# Designing a minibinder for a Bacillaceae integrase

The target is a site-specific integrase from Bacillaceae, possibly a single domain of it.

Target sequence: MISSKKYWQSTHETIPAQTKMILNEYLLSLKMENKAVATIIKYRWILEKFLSECTTPLEKLTSNDVRRWLDEFSARRKPKTVDLVLATLSSFFYFCLDEEYMETTVMKKRWKPKIPQALPKYLDEFEYVRVKRTAE

Starting binder, 75 residues: MSEFERELEAYVEEIAENVDSPESVLDAGIGAVLEPDKDVEDLAKAAGIEDEEEAEAAYSQYILNRLEAIKESLQ

Here is the predicted structure of the unmutated complex.
Amino acid sequence: MISSKKYWQSTHETIPAQTKMILNEYLLSLKMENKAVATIIKYRWILEKFLSECTTPLEKLTSNDVRRWLDEFSARRKPKTVDLVLATLSSFFYFCLDEEYMETTVMKKRWKPKIPQALPKYLDEFEYVRVKRTAE
Amino acid sequence: MSEFERELEAYVEEIAENVDSPESVLDAGIGAVLEPDKDVEDLAKAAGIEDEEEAEAAYSQYILNRLEAIKESLQ
Repeated sequence: MISSKKYWQSTHETIPAQTKMILNEYLLSLKMENKAVATIIKYRWILEKFLSECTTPLEKLTSNDVRRWLDEFSARRKPKTVDLVLATLSSFFYFCLDEEYMETTVMKKRWKPKIPQALPKYLDEFEYVRVKRTAE
Repeated sequence: MSEFERELEAYVEEIAENVDSPESVLDAGIGAVLEPDKDVEDLAKAAGIEDEEEAEAAYSQYILNRLEAIKESLQ
């Protein structure tokens, strides 16, 4: 059992208070969707890094702001880490759009073409079942 | 304290020797949680945690809790 009572809540002081409230709404939504504990913790830490380093209010945030941060972040990171960060930011910004904290998307579709969006987590299980059937 | 927690604490202490600001802690934390130097599976196996998802959660939670305490102390 995880000893922390609120792994889905950020208390990071550098993040502006209004933005931190929105982040915590997002993290709670992940918990209510029954996302894995490990996933929520990784997303929280990623968003804490992003929002503490890019403090532009969400309503003024631009695609160029996000791209600049991503370029700097990814320079010394493994591709799998960059892929997870892209997925995390995309999920968070779509939440912000749905809740009307943002009026426009700041993520670009071309930033993700290296990761098949239908592929990652369940493809191995799906292929495993198919292989098992054909091996009969 | 479990062997798993003792090894994680040693890793946290190594990180703590190399950070001097809240920003440096946050940067080190991304590396520690998303690109761990240690094999999480081996650490979890030594501690008897067989569920891979549970092992990742325990690892991430321990590291993040300890690094957040360190970050707070530097503010």

The site lies along the target helix bearing Val37, Ile41, Lys42, Arg44, Trp45 and Lys49. It extends to the target's His12 loop and to the region around Phe73, Lys78 and Thr81. All structures and binding outcomes here are computational estimates, and none has been measured.

## A57E, S60E and E68Q

Are A57E, S60E and E68Q, all in binder helix 4, an improvement or a regression over the start?

A predicted regression, so the starting design stays. Binder Glu68 originally forms a salt bridge with target Arg44, while Ala57 and Ser60 only graze the target. The candidate cannot be placed reliably, and no single mutation can be blamed.

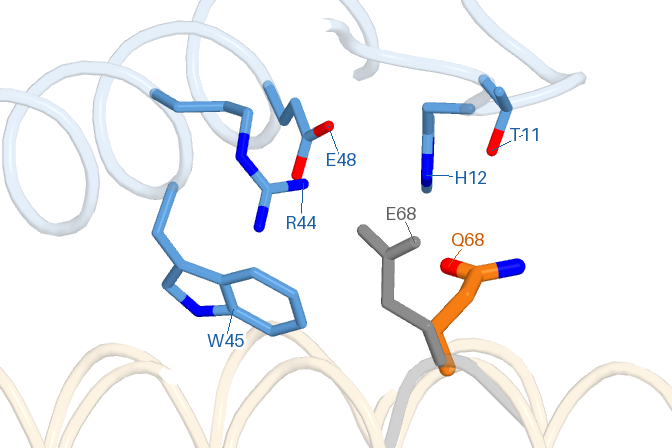
E68Q laid onto the earlier pose, with the old side chain in gray, the new in orange, and target residues including Arg44, Trp45 and Glu48 in blue. Here and below, any dashes link polar atoms that lie close in one sampled model; the text counts only contacts that most of the models share.

## Q61S

Does Q61S favor or disfavor binding?

It is predicted to do neither, and is set aside. Neither glutamine nor serine at this helix 4 position keeps a steady contact with the target, so shortening the side chain seems to cost little here.

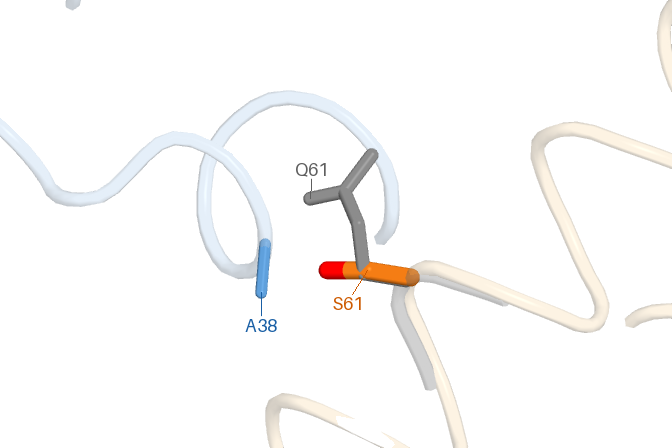
Q61S near target Ala38, with the old binder laid onto the new pose.

## Y62F

Could Y62F weaken the interaction?

Unlikely; it is expected to strengthen it, and this candidate becomes the best design so far. The mutation removes a hydroxyl from an aromatic ring in binder helix 4. Neither ring contacts the target consistently, so the contacts do not explain the gain.

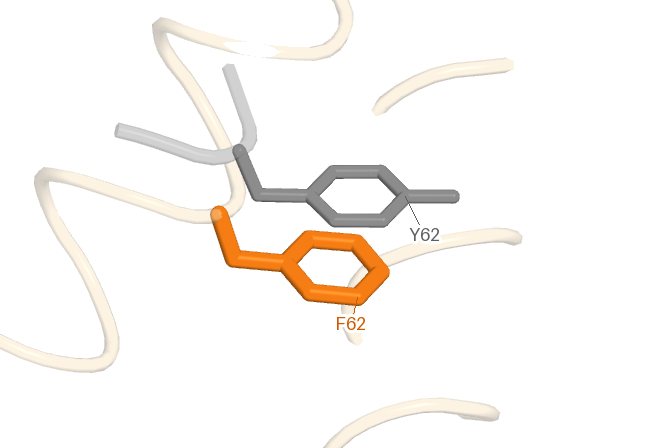
Y62F, with no target residue close enough to be drawn.

## K71L

Would K71L make the binder better?

Probably not; its predicted binding is far worse, and lysine stays. Binder Lys71, late in helix 4, hydrogen-bonds to target His12. A leucine side chain cannot do that, and the candidate has no dependable bound arrangement. Losing a charged, polar group may matter, though this does not show that the bond itself is essential.

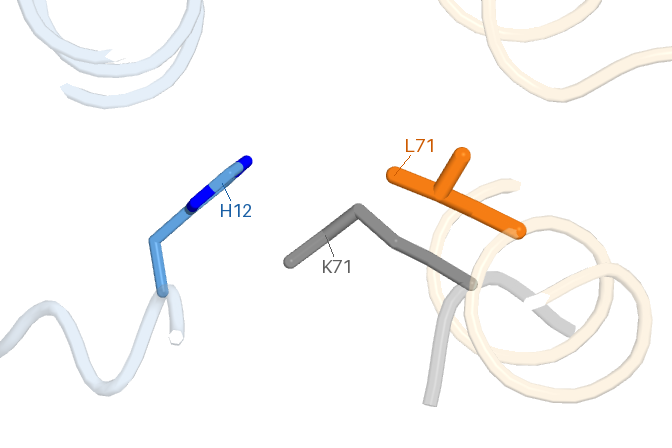
K71L beside target His12.

## L64S

In terms of binding, is L64S an improvement or a regression over the best design so far?

A large predicted improvement, and it is carried forward with Y62F. In binder helix 4, Leu64 rests against target Ile41 and Trp45. Serine still touches Trp45 and hydrogen-bonds to both it and Arg44, suggesting that a small hydroxyl-bearing side chain suits their polar groups better than a hydrocarbon does.

Elsewhere, binder Val33, Glu53 and Ala57 gain contacts with target Trp45, Ala36 and Val37, respectively. Binder Glu56 loses its salt bridge to target Lys42, and binder Glu35 loses its contact with Arg77 and its bond to the Lys78 backbone.

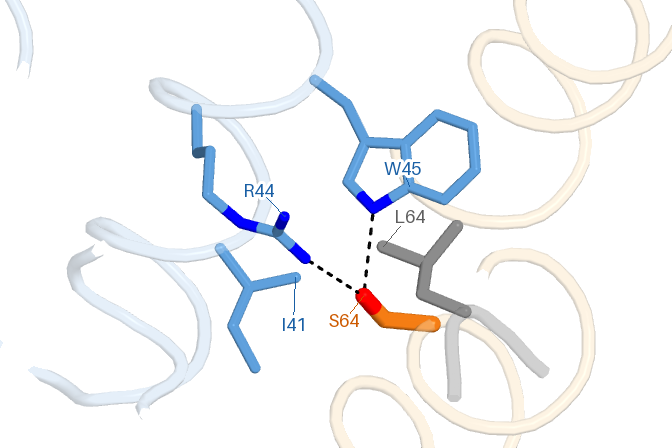
L64S with target Ile41, Arg44 and Trp45.

## L43Q

Does L43Q help or hinder binding?

Neither, by prediction, and it is not kept. This position in binder helix 3 has no lasting target contact as leucine or glutamine. Binder Glu53 loses its contact with target Ala36, apparently without cost.

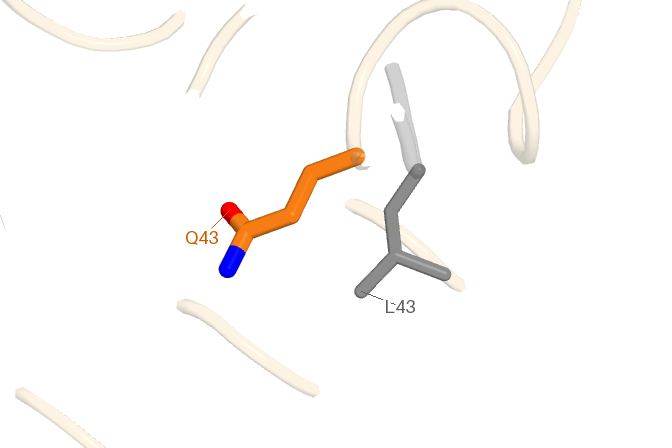
L43Q, with no target residue near enough to show.

## I30Q

Could I30Q weaken the interaction with the target?

Unlikely; modelled binding stays similar, and isoleucine remains. From binder helix 2, Ile30 nestles among target Trp45, Ile46, Lys49, Phe73 and Arg77. Glutamine retains the packing with Trp45 and Lys49 and hydrogen-bonds to the Trp45 backbone, which may offset the lost nonpolar contact. Binder Lys71 also lets go of target His12, which argues against that bond being essential.

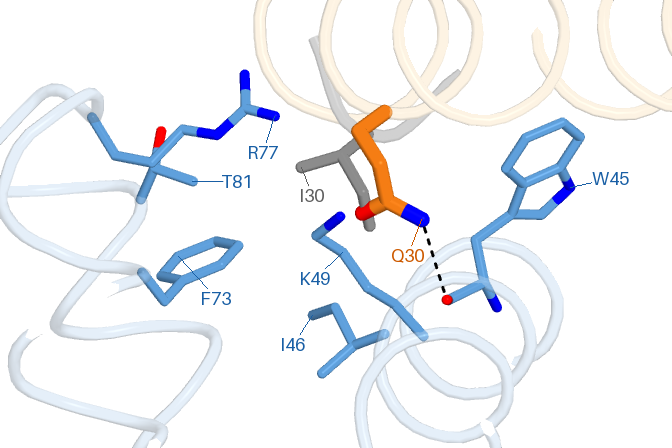
I30Q among target Trp45, Ile46, Lys49, Phe73, Arg77 and Thr81.

## S60N, F62Y and S64L

Would S60N, F62Y and S64L together improve the binder?

Probably not; computed binding is far worse, and the candidate is dropped. It reverses both adopted helix 4 mutations. Binder Leu64 again lies against target Ile41 and Trp45, without serine's hydrogen bonds. Binder Ser60 fits against target Ala38 and Ile41, whereas asparagine only brushes Lys42. The reversals probably contribute, given their earlier effects, but the share of S60N is unknown.

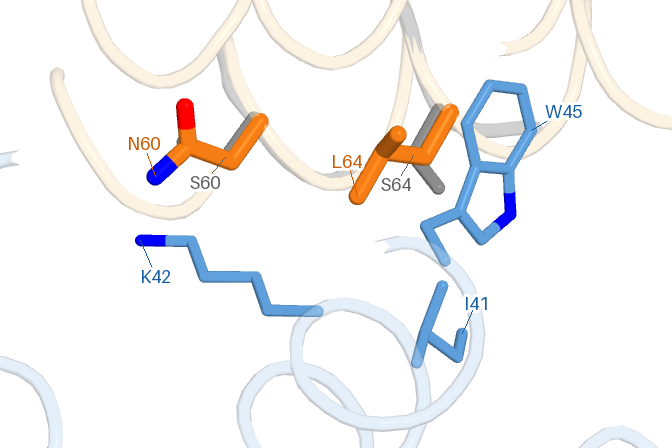
S64L and S60N with target Ile41, Lys42 and Trp45, the old binder laid onto the new pose.

## E72A

Is E72A a step forward or back for binding?

Neither; it is predicted to perform on par, and glutamate stays. Alanine removes the salt bridge from binder Glu72, near the end of helix 4, to target Lys5. A charge pair with a target loop may be worth little, or binder Glu35 may compensate by regaining its bond to the target's Lys78 backbone.

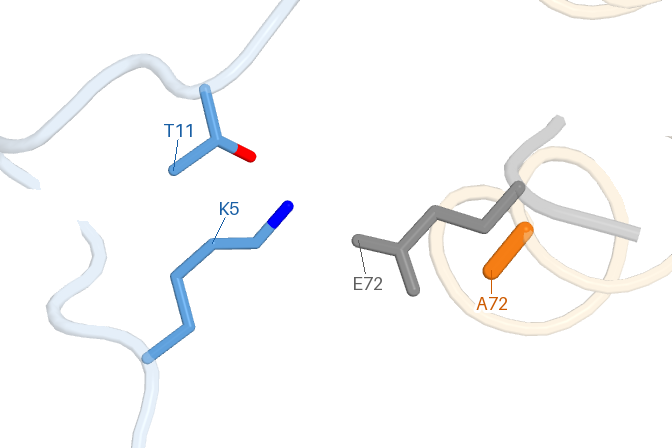
E72A with target Lys5 and Thr11.

## V25S, S64Y and K71Y

Does combining V25S, S64Y and K71Y favor or disfavor binding?

It strongly disfavors predicted binding and is discarded. No trustworthy complex emerges. Beforehand, binder Val25 in helix 2 grazes target Trp45, binder Ser64 bonds to Arg44 and Trp45, and binder Lys71 engages His12 and Glu48. A bulky tyrosine may crowd the spot where serine outperforms leucine, but the effects cannot be separated.

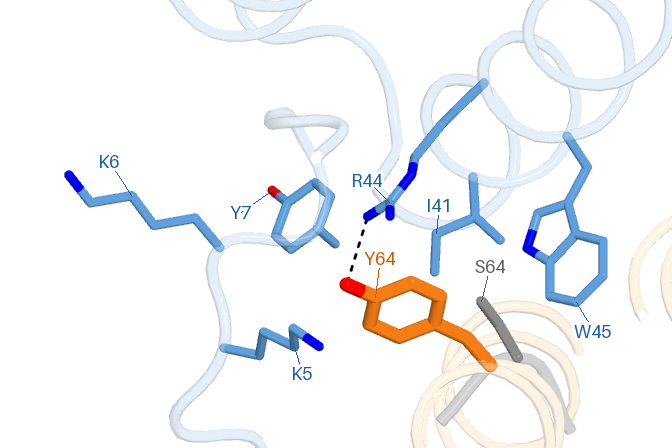
S64Y with target residues including Tyr7, Ile41, Arg44 and Trp45.

## L26E, V33I and E53D

Could L26E, V33I and E53D weaken the interaction?

Unlikely; they are predicted to strengthen it, and all three join the best design so far. In binder helix 2, Leu26 lies against target His12, Trp45 and Glu48. Glutamate keeps only His12 but adds a hydrogen bond to it. Binder Ile33 preserves valine's contacts with target Lys42 and Trp45 using a slightly larger side chain, while the shorter Asp53 in binder helix 4 leaves target Ala36.

Binder Glu35 regains its bond to the target's Lys78 backbone, and binder Lys71 loses target His12 and Glu48. Glu26 may take over as the histidine's polar partner, although no mutation can be credited alone.

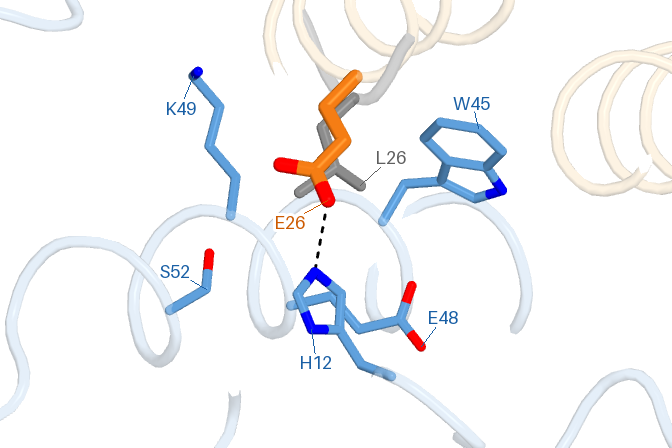
L26E with target His12, Trp45, Glu48, Lys49 and Ser52.

## V25L, E56I and E68D

Would V25L, E56I and E68D make the binder better?

Probably not; predicted binding looks unchanged, and none is kept. Binder positions 25 and 56 only skim the target before and after, so the added hydrocarbon likely has little to grip. Binder Asp68 preserves the salt bridge to target Arg44. It loses glutamate's contact with Trp45 but also avoids the target's negative Glu48, possibly an even trade.

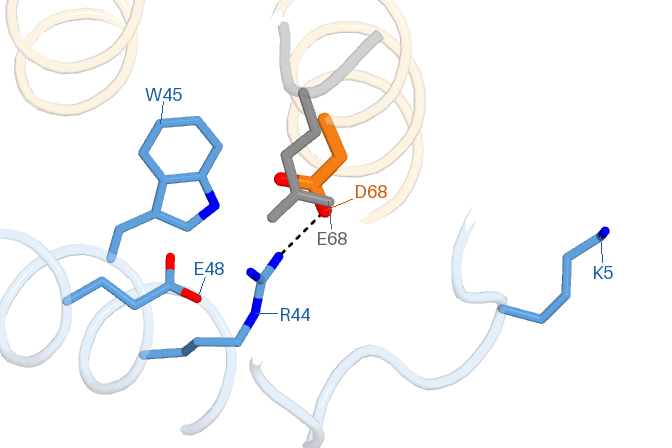
E68D with target Lys5, Arg44, Trp45 and Glu48.

## A57Y

Is A57Y an improvement or a regression over the best design so far?

A regression in modelled binding, so alanine stays. Both side chains reach from binder helix 4 to target Val37, but with tyrosine, binder Gln61 loses its contact with target Ile41. The large ring may keep this part of the helix from sitting close.

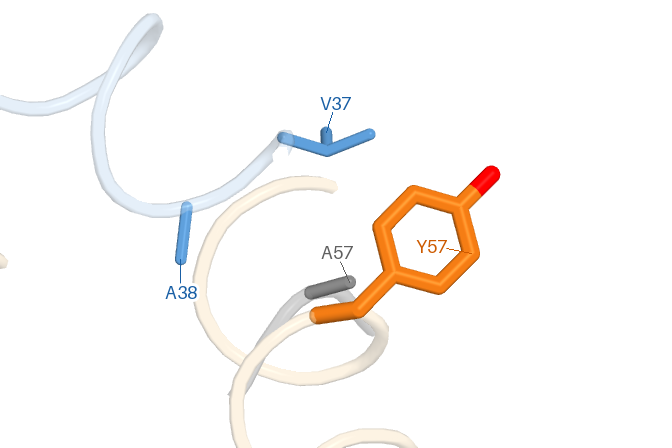
A57Y beside target Val37 and Ala38.

## I30Q alongside Glu26 and Ile33

Now that binder helix 2 carries Glu26 and Ile33, does I30Q favor or disfavor binding?

Again it is predicted to do neither, and Ile30 stays. Glutamine bonds to the target's Trp45 backbone and lies against Lys49 and Phe73, giving up isoleucine's packing with Trp45, Ile46 and Arg77. Binder Glu35 picks up contact with Arg77. A polar bond again seems to balance reduced packing.

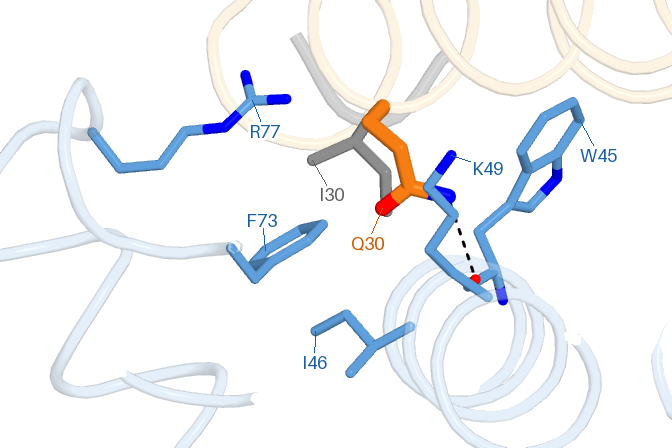
I30Q with target Trp45, Ile46, Lys49, Phe73 and Arg77.

## V25L, E26S and I33F

Could V25L, E26S and I33F, all in binder helix 2, weaken the interaction?

Yes, the predicted weakening is large, and they are rejected. Binder Ser26 lacks glutamate's hydrogen bond to target His12, perhaps because it is too short. Binder Phe33 keeps target Trp45 but meets Ile41 in place of Lys42. Binder position 25 still only grazes Trp45, and V25L also appears in an earlier neutral candidate, so suspicion falls on either or both of the others.

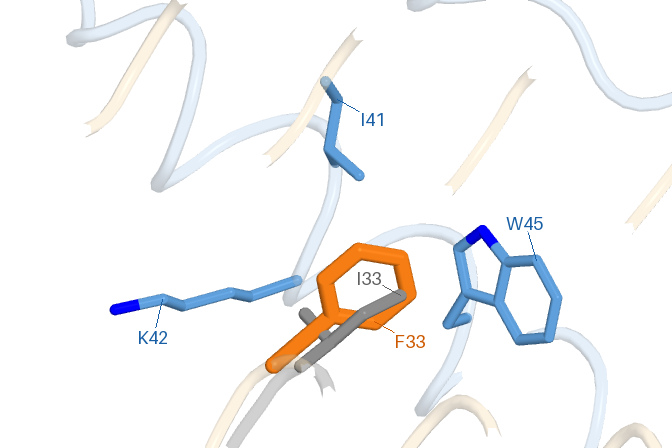
I33F with target Ile41, Lys42 and Trp45.

## E68Q

Would E68Q alone make the binder better?

Probably not; computed binding looks unchanged, and Glu68 stays. Glutamine at this helix 4 position gives up the salt bridge to target Arg44 and the contact with Trp45, leaving only glancing contacts. Relief from repulsion by target Glu48 may compensate. This hints that A57E or S60E drives the first candidate's decline, although the surrounding design differs.

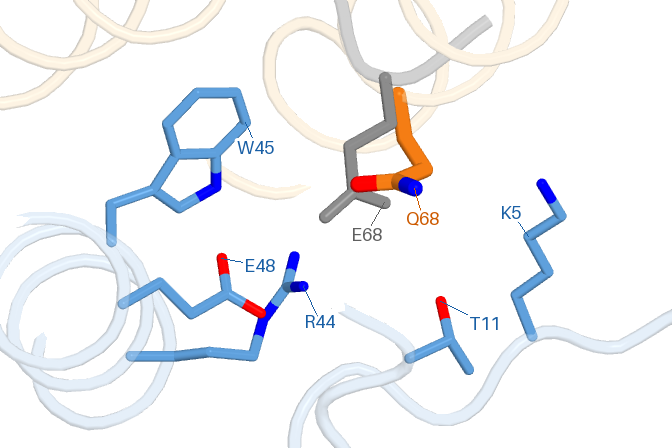
E68Q with target Lys5, Thr11, Arg44, Trp45 and Glu48.

## E26T, E35Y and L67R

In terms of binding, are E26T, E35Y and L67R an improvement or a regression?

A large predicted regression, and none is adopted. The candidate finds no convincing position on the target. Beforehand, binder Glu26 bonds to target His12, the binder's loop residue Glu35 bonds to target Thr81 and the Lys78 backbone, and binder Leu67 in helix 4 rests on target Trp45. Removing acids and adding arginine may suit this lysine- and arginine-rich site poorly, but the cause is not isolated.

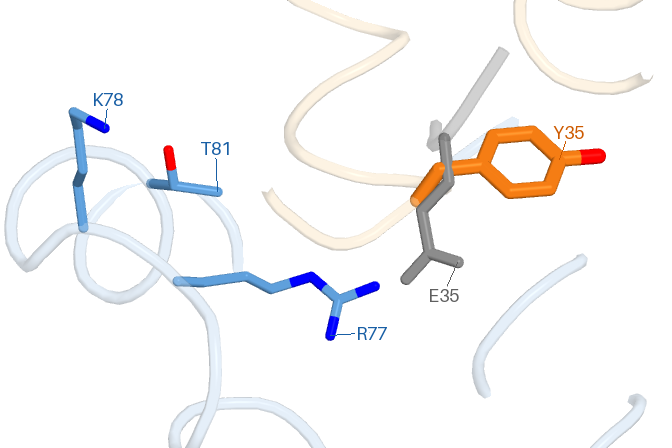
E35Y with target Arg77, Lys78 and Thr81.

## The resulting design

The best design overall carries L26E, V33I, E53D, Y62F and L64S. It is predicted to bind far better than the start, with a confidently modelled interface.

Final sequence: MSEFERELEAYVEEIAENVDSPESVEDAGIGAILEPDKDVEDLAKAAGIEDEDEAEAAYSQFISNRLEAIKESLQ

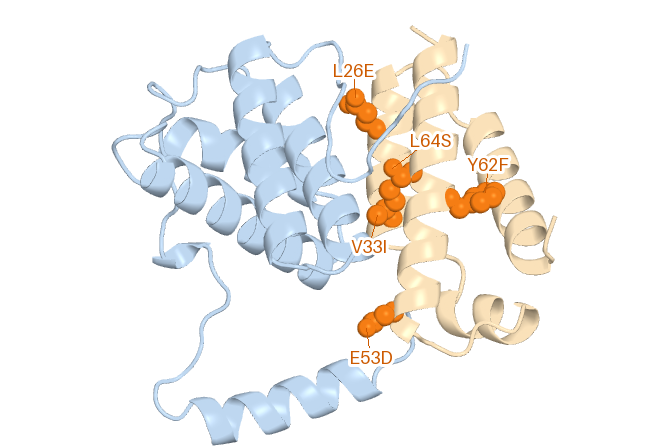
The final complex, with the target in pale blue, the binder in pale orange, and side chains that differ from the start as orange spheres.

## What this target wants from a binder

The predictions favor surrounding target Trp45 with binder helices 2 and 4. Aliphatic Ile30, Ile33 and Leu67 supply the packing, though glutamine is tolerated at position 30. Binder Leu34 extends this surface to target Ile46, Thr81 and Leu84. The clearest gain comes from a small hydrogen-bonding serine at binder position 64, facing target Arg44 and Trp45.

Around this center, the favored design uses Glu26 to hydrogen-bond with target His12, and Glu35 with target Thr81 and the Lys78 backbone. Small binder residues Ala57 and Ser60 sit against target Val37, Ala38 and Ile41. The predictions also prefer phenylalanine to tyrosine at binder position 62 and lysine to leucine at 71, for reasons the contacts leave unclear. The salt bridges from binder Glu68 and Glu72 each appear dispensable.

The predictions argue against bulky side chains at binder positions 57 and 64. Less certainly, since the evidence comes from combined mutations, they discourage shortening Glu26, placing aromatic rings at 33 or 35, and putting a positive charge at 67.